The target is coronafacic acid dehydratase from Pseudomonas savastanoi pv. glycinea: MSLPESDKQPRAQRTMGFTELKTWLRHRHPMVYLDRVLDYEPGVQIKTLMAVSGQTDALAGHFPERAIYPASHLMQAISQSAIILFQLSTSRLAGDEVTLVGSIKSRFTRPVVPGDLVIFQLDCESLRPDFFTFSCRATVDGRSVGMLKGSLVRKSLADLGEHLW

The starting binder is a 121-residue nanobody: QVQLVETGGGSVQAGDSLTLSCAASERTDNFDVLGWYRQVPGKEREPVAALIVLEMLPNYADSVEGRFTISRDNAKNTMYLRMSSLKPEDTAVYYCAAIRLTESGKLYTYWGQGTQVTVSS

This is the structural model for those sequences.
């Protein structure tokens, strides 16, 4: 009877390209902020990528010399990463279901600029079929640009219109 | 107390367009969802359209997708439902709704009084 190996083999990364990741979101152009899923483990974590282009409408301002990517769009990218992980960890949203962002706490510590590849590491903190809490770190070139803790609530559109009890 | 007032209902012919307005007593970005529901007498109120405010994400019932557009003007505290290619089946009382999600995950929904839309063949 042989003893198990002392070293563990790393598992293969689970990736999604842009076409596949879009199938997990209802958002459409120009509201899809993610370009890749780099890895995921249902119920555990997702790692995503956003490539910041100088051609984005988010930078179309009156002061082009201030090409800083808006924090609101980083938050939307993080929210979309959470929506994908929530569905991977439970089930795809039914046609009449939506997700709502509950609580949010965020801190963005460095600007994101055109040419950056932003990596979002999003970790599941608690998970129920209708409720998901998470934390996320955003990095560029391994350096932190921000972090966010938040929650998602899953509801049907009909349920949104009902009174309690 | 949040108040919502619908206007813009009326009688039109099949194929016509109509825009409903809903004036809110506070800013529309104070809510998590802005919605339109409709009710035919004897039936349950059903969702028509909803805007997830934070994400600016519209959602539509299958029966109206491609024909109806939900929008808002936050400066005017007003949400809209543009209805095109109207069918007799769209005849109903239309209600606007504003929905707030608390940090505990509970929902509070505020309703307008309703406005009648009647579509004749």
């Amino acid at each position: 009877m042989s003893l198990p190996e002392s070293d563990k083999q790393p598992r293969a990364q689970r990736t999604m390209g842009f076409t596949e990741l879009k199938t997990w979101l209802r958002h459409r152009h120009p509201m899809v902020y993610l370009d890749r899923v780099l890895d995921y483990e249902p119920g555990v974590q997702i790692k995503t990528l956003m490539a910041v282009s100088g051609q984005t409408d988010a930078l179309a301002g009156h002061f082009p010399e201030r090409a800083i990517y808006p924090a609101s769009h980083l938050m939307q990218a993080i929210s979309q990463s959470a929506i994908i992980l929530f569905q991977l960890s439970t089930s795809r949203l039914a046609g009449d279901e939506v997700t709502l962002v509950g609580s949010i706490k965020s801190r963005f510590t460095r600007p994101v600029v055109p040419g950056d590849l932003v990596i979002f590491q999003l970790d599941c903190e608690s998970l129920r079929p209708d409720f998901f809490t998470f934390s996320c770190r955003a990095t560029v070139d391994g350096r932190s640009v921000g972090m966010l803790k938040g929650s998602l609530v899953r509801k049907s559109l009909a349920d949104l219109g009902e009174h309690l009890w | 107390q949040v108040q919502l007032v619908e206007t813009g209902g009326g009688s039109v012919q099949a194929g016509d367009s109509l825009t409903l307005s809903c004036a809110a007593s506070e800013r529309t970005d104070n809510f998590d969802v802005l919605g339109w529901y409709r009710q035919v007498p004897g039936k349950e109120r059903e969702p028509v359209a909803a805007l997830i405010v934070l994400e600016m994400l519209p959602n539509y019932a299958d029966s109206v997708e491609g024909r109806f557009t939900i929008s808002r003007d936050n400066a005017k505290n007003t949400m809209y439902l543009r209805m095109s290619s109207l069918k007799p089946e769209d005849t109903a009382v239309y209600y606007c709704a504003a929905i707030r999600l608390t940090e505990s995950g509970k929902l509070y929904t505020y309703w307008g009084q309703g406005t009648q839309v009647t579509v004749s063949s």

The site on the target combines strand residues, including Val98 to Ile104 and Val153, with helical stretches around Ser79 and Leu160 and a loop bearing Arg26 and His27. The nanobody meets it with its three complementarity-determining regions (CDRs) and part of its framework. Numbering is sequential along each chain, not by an antibody scheme. All structures and outcomes here are computed, not measured. Each trial edits the incumbent, the best binder so far, and is judged against it.

Trial 1 makes p.Ile99Tyr and p.Leu101Ala in CDR3. Ile99 rests against target Leu160, and Leu101 against target Leu100 and Val153. This variant's predicted affinity is far lower than the incumbent's. No reliable binding pose emerges. Crowding one hydrophobic contact while shrinking another could be responsible, though the edits cannot be separated.

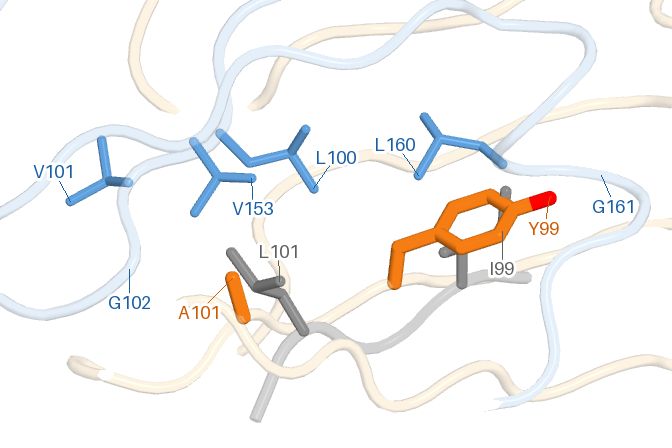
p.Ile99Tyr and p.Leu101Ala near target Leu100, Val153 and Leu160, with old side chains gray, new ones orange and target residues blue. Each close-up shows one of several predicted models, with close polar atoms joined by dashes; only those that persist from model to model count as bonds in the text.

Trial 2 makes p.Leu54His and p.Leu57Lys in CDR2, where Leu54 touches target Val101 and Leu57 lies against target Arg26 and His27. With these edits, the modelled binder holds the target less firmly. Its placement is again uncertain. Both leucines become polar, and lysine might be repelled by the target arginine.

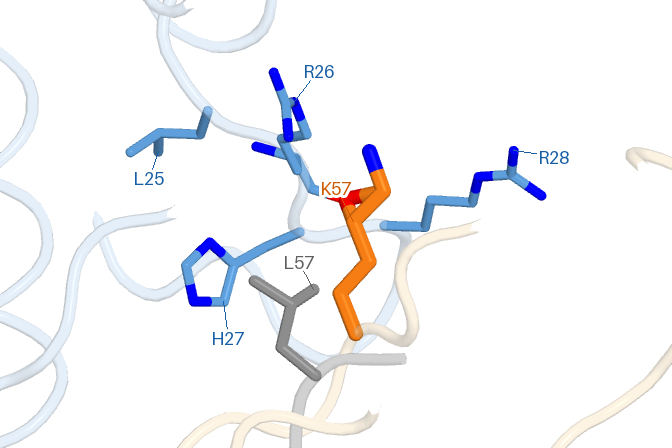
p.Leu57Lys beside target Arg26 and His27.

Trial 3 combines p.Ile52Val in CDR2 with p.Leu101Phe. Ile52 covers target Val98 and Leu100, while Leu101 covers target Leu100 and Val153. Modelling suggests that the binder loses affinity. With no dependable pose, I can only infer that the shorter valine, the rigid ring or both fit these strands poorly.

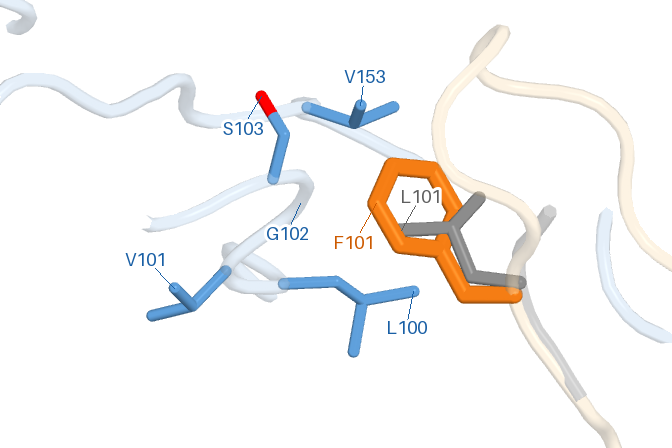
p.Leu101Phe near target Leu100 and Val153.

Trial 4 pairs p.Asp32Ser in CDR1 with p.Ile99Met. Asp32 grazes target Val101, and Ile99 contacts target Leu160. The prediction is that binding is essentially unchanged. Ser32 touches target Leu100 and hydrogen-bonds to the target's Val101 backbone, while Met99 meets target His163. The whole pose shifts, so neither edit is easy to interpret. The incumbent stays, as it does whenever a trial ties.

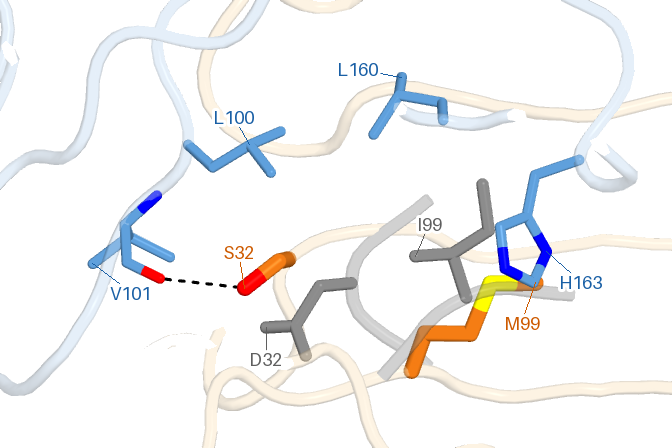
p.Asp32Ser and p.Ile99Met with target Leu100, Val101, Leu160 and His163.

Trial 5 makes p.Glu55Gln and p.Leu57Gln in CDR2. Glu55 hydrogen-bonds to target His27 and Ser79, and Leu57 leans on target Arg26 and His27. The variant's predicted affinity is maintained. Gln55 trades the Ser79 bond for bonds to target Thr99, touches target Ile83 and bonds to His27 through its backbone. Gln57 keeps the leucine's partners. Neither the charge at 55 nor the leucine at 57 seems essential.

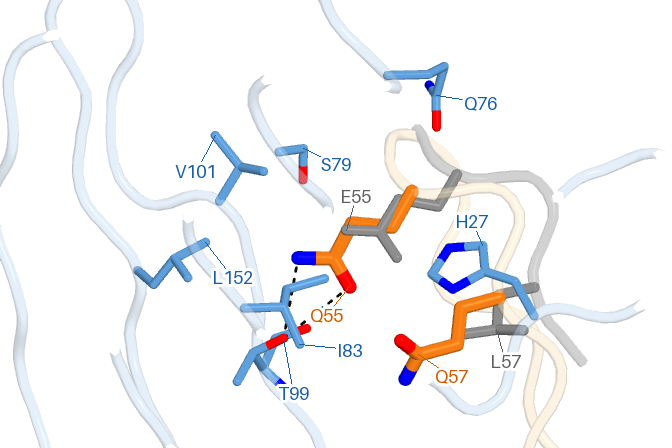
p.Glu55Gln and p.Leu57Gln among target His27, Ser79, Ile83 and Thr99.

Trial 6 makes p.Leu101Ser alone, replacing the side chain that spans target Leu100 and Val153. Predicted affinity is lower than the incumbent's. Serine only brushes target Val101 and Gly102. Because this is a single edit, it offers direct evidence that the patch favors a larger, nonpolar partner.

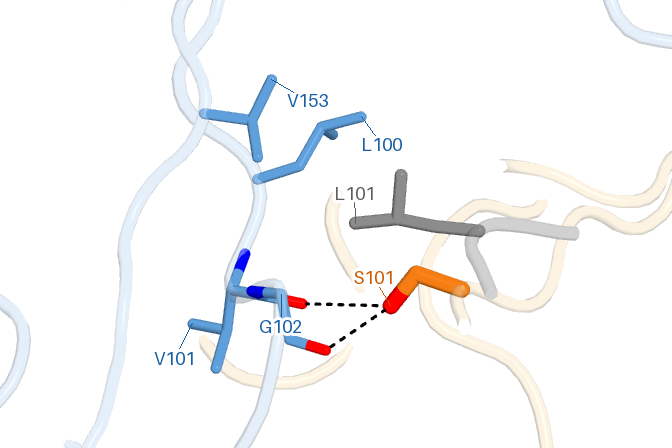
p.Leu101Ser near target Leu100, Val101, Gly102 and Val153.

Trial 7 makes p.Leu54Phe, where the leucine touches target Val101. With this edit, the modelled binder holds the target more firmly. Phe54 keeps that contact, reaches target Met75, Ser79 and Ile104, and hydrogen-bonds through its backbone to target Gln76. The ring probably fills a largely hydrophobic space between helix and strand that leucine leaves partly empty. This variant becomes the incumbent.

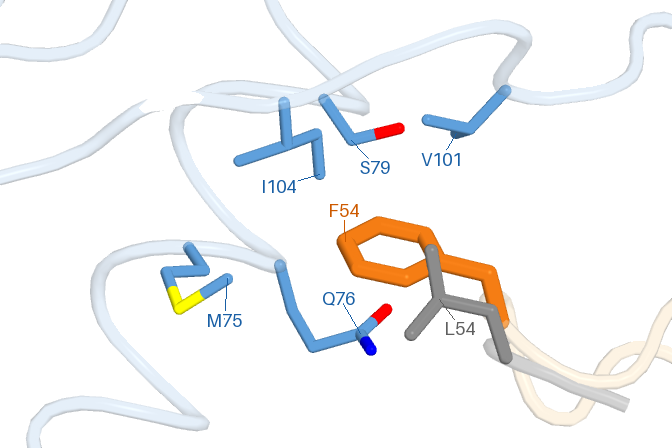
p.Leu54Phe among target Met75, Gln76, Ser79, Val101 and Ile104.

Trial 8 combines p.Ala50Leu in CDR2 with p.Thr109Phe in CDR3. Ala50 sits against target Leu157, and Thr109 hydrogen-bonds to the backbone of target Leu160. Modelling suggests a loss of affinity. Both new side chains contact Leu160, but the threonine's bond is gone. In the binder's framework, Tyr37 moves its hydrogen bond from target Leu157 to Leu160, and Pro47 loses target Leu157 and Ala158. The added bulk may displace this helix.

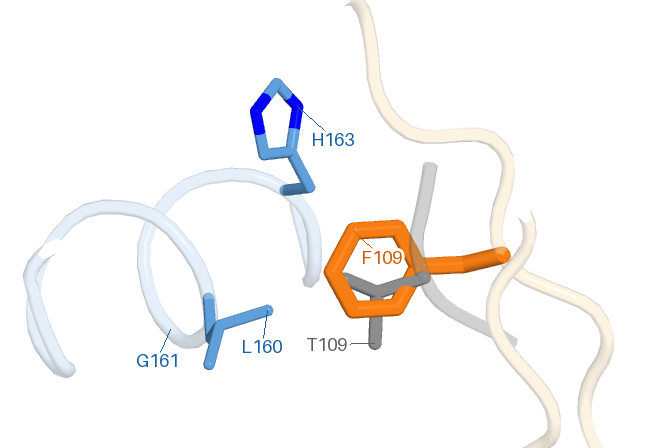
p.Thr109Phe beside target Leu160, Gly161 and His163.

Trial 9 makes p.Glu55Thr and, in CDR3, p.Leu107Lys. Glu55 bonds to target His27 and Ser79, while Leu107 lies against target Lys155 and shares a backbone hydrogen bond with target Glu162. The prediction is that binding weakens greatly. Thr55 scarcely reaches the target, and the binder's Leu101 loses target Val153. Lys107 bonds to the backbone of target Asp159 and Leu160, but brings positive charge near Lys155. Lost reach, repulsion or both could explain the result.

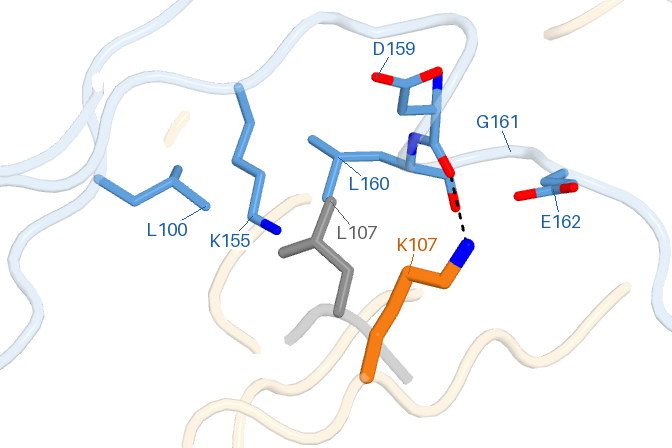
p.Leu107Lys near target Lys155, Asp159, Leu160 and Glu162.

Trial 10 pairs p.Asp32Leu with p.Arg100Val in CDR3. Asp32 lightly touches target Leu100 and Val101, and Arg100 grazes target Leu164. The variant's predicted affinity decreases. Leu32 only skims target Val101, and Val100 makes no lasting contact. The binder's unedited Leu101 also loses target Leu100 and Val153, so the cost may be indirect, through a change in CDR3's shape.

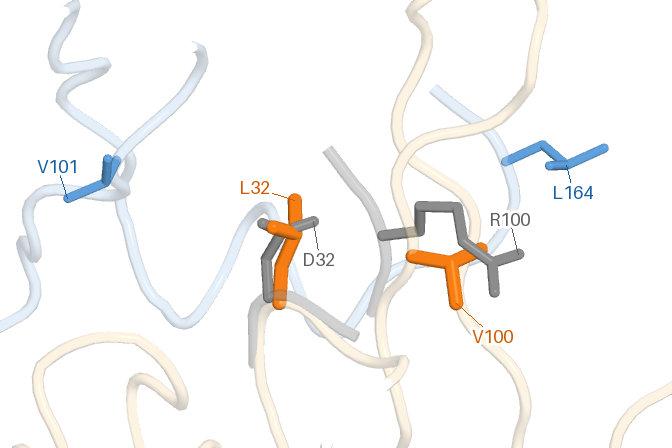
p.Asp32Leu and p.Arg100Val with target Val101 and Leu164.

Trial 11 makes p.Asp32Asn and p.Leu107Ala. Asp32 sits at the edge of target Leu100 and Val101, and Leu107 contacts target Lys155 and Glu162. Predicted affinity is higher than the incumbent's. Asn32 hydrogen-bonds to the backbone of target Val101, while Ala107 makes only faint contact. The neutral amide may suit the strand better than a carboxylate, but Ser32 also bonds there in trial 4 without a net gain, and other hydrogen bonds disappear here. The credit is uncertain, and both edits carry forward.

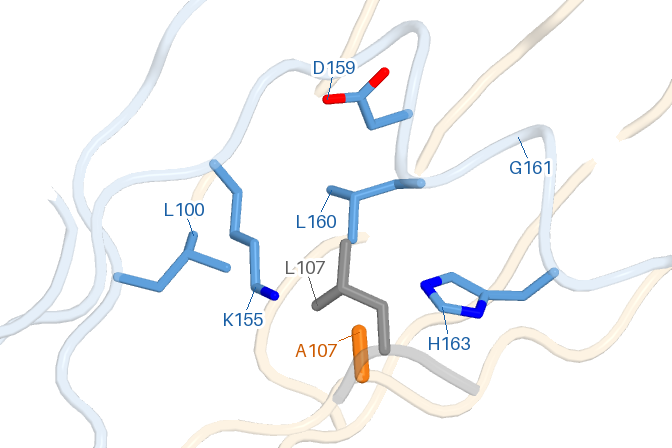
p.Leu107Ala near target Lys155 and Leu160.

Trial 12 makes p.Ile99Val and p.Leu101Ile, changing the partners of target Leu160 and of target Leu100 and Val153, respectively. With these edits, the modelled binder holds the target about as firmly. Those contacts all survive, and Ile101 adds target Gly102. Similar aliphatic side chains apparently do the same job. The incumbent stays.

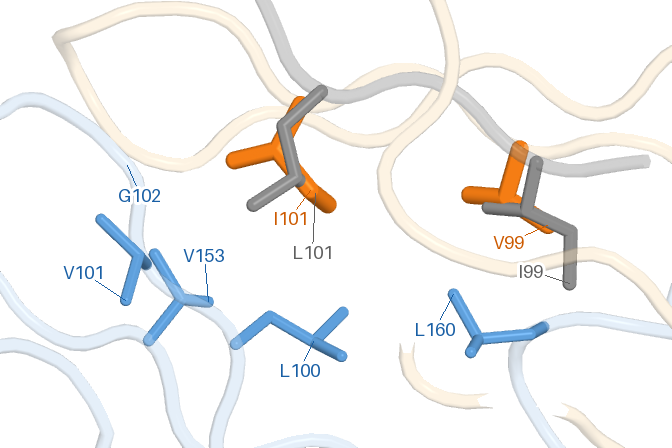
p.Ile99Val and p.Leu101Ile against target Leu100, Gly102, Val153 and Leu160.

Trial 13 combines p.Ala50Met with p.Glu55His. Ala50 touches target Leu157, while Glu55 now rests on target His27 and bonds to target Ser79. Modelling suggests that the binder loses affinity. His55 makes much the same contacts as the tolerated Gln55. Met50 meets target Leu160, and the binder's Tyr37 and Pro47 lose their hold on target Leu157, as in trial 8. That repetition points to bulk at position 50, although neither trial isolates it.

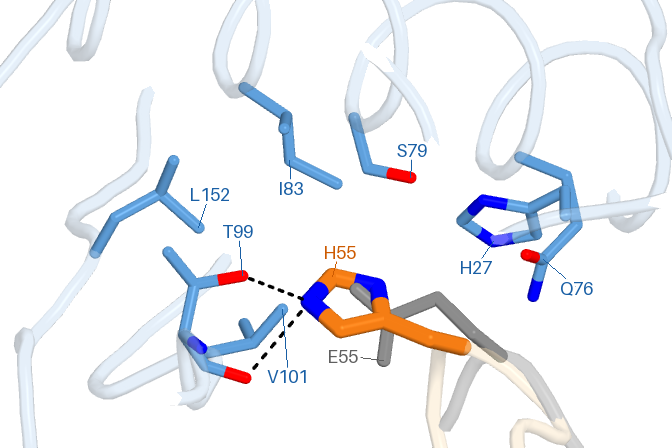
p.Glu55His among target His27, Ser79, Ile83 and Thr99.

Trial 14 makes p.Leu101Met and p.Ala107His. Leu101 covers target Leu100 and Val153, and Ala107 just brushes target Lys155 and Leu160. The prediction is that binding strengthens. Met101 preserves the leucine's contacts. His107 hydrogen-bonds to target Lys155 and the backbone of target Asp159, and lies against Leu160. A ring that can both pack and hydrogen-bond plausibly suits this mixed surface, though methionine may contribute too. The pair joins the incumbent.

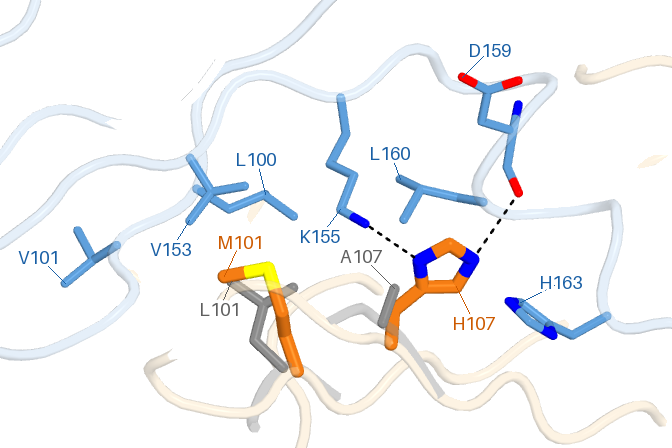
p.Leu101Met and p.Ala107His with target Leu100, Val153, Lys155, Asp159 and Leu160.

Trial 15 makes p.Phe54Tyr and p.His107Met. Phe54 nestles among target Met75, Gln76, Val101 and Ile104, and His107 bonds to target Lys155 and Asp159. The variant's predicted affinity decreases sharply. Tyr54 loses target Met75. Met107 touches target Leu100, Lys155, Leu160 and His163 but forms no hydrogen bonds, and the binder's Gly105 loses its backbone bond to Lys155. A poorly accommodated hydroxyl, the lost bonds or both may be responsible.

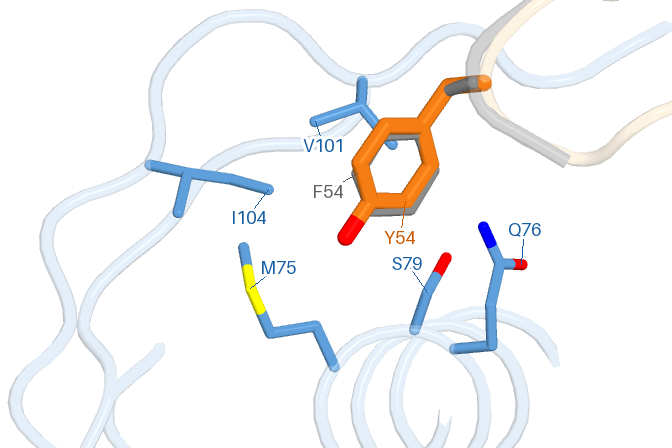
p.Phe54Tyr among target Met75, Gln76, Val101 and Ile104.

The best design overall comes from trial 14 and carries p.Asp32Asn, p.Leu54Phe, p.Leu101Met and p.Leu107His. It has a confidently modelled interface and is predicted to bind far better than the starting nanobody.

Its sequence is: QVQLVETGGGSVQAGDSLTLSCAASERTDNFNVLGWYRQVPGKEREPVAALIVFEMLPNYADSVEGRFTISRDNAKNTMYLRMSSLKPEDTAVYYCAAIRMTESGKHYTYWGQGTQVTVSS

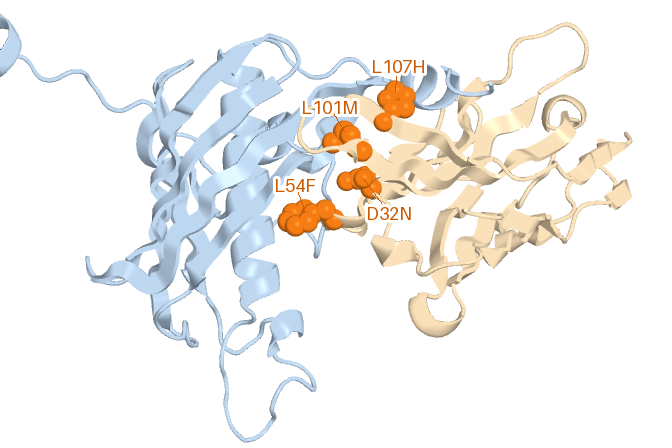
The final complex, with the target pale blue, the binder pale orange and side chains that differ from the start as orange spheres.

For this target, the predictions favor a hydrophobic center with well-placed hydrogen bonds around it. The clearest preferences are phenylalanine at binder position 54, between target Met75, Val101 and Ile104, and leucine, isoleucine or methionine at 101, over target Leu100 and Val153. Binder Ile52 covers target Val98 and Leu100, and an aliphatic residue at 99 meets target Leu160.

On evidence from paired edits, the predictions also favor asparagine at binder position 32 for the target's Val101 backbone, histidine at 107 for target Lys155 and Asp159, and glutamate or glutamine at 55 near target His27. Keeping Ala50 small and retaining Thr109 appears to let the binder, with its framework Tyr37 and Pro47, cradle the target helix from Leu157 to Gly161.

The models argue against a small polar residue at binder position 101 and, less directly, against bulk at 50, aromatic rings at 99 or 101, polar rings at 54, and lysine beside the target's Arg26 or Lys155.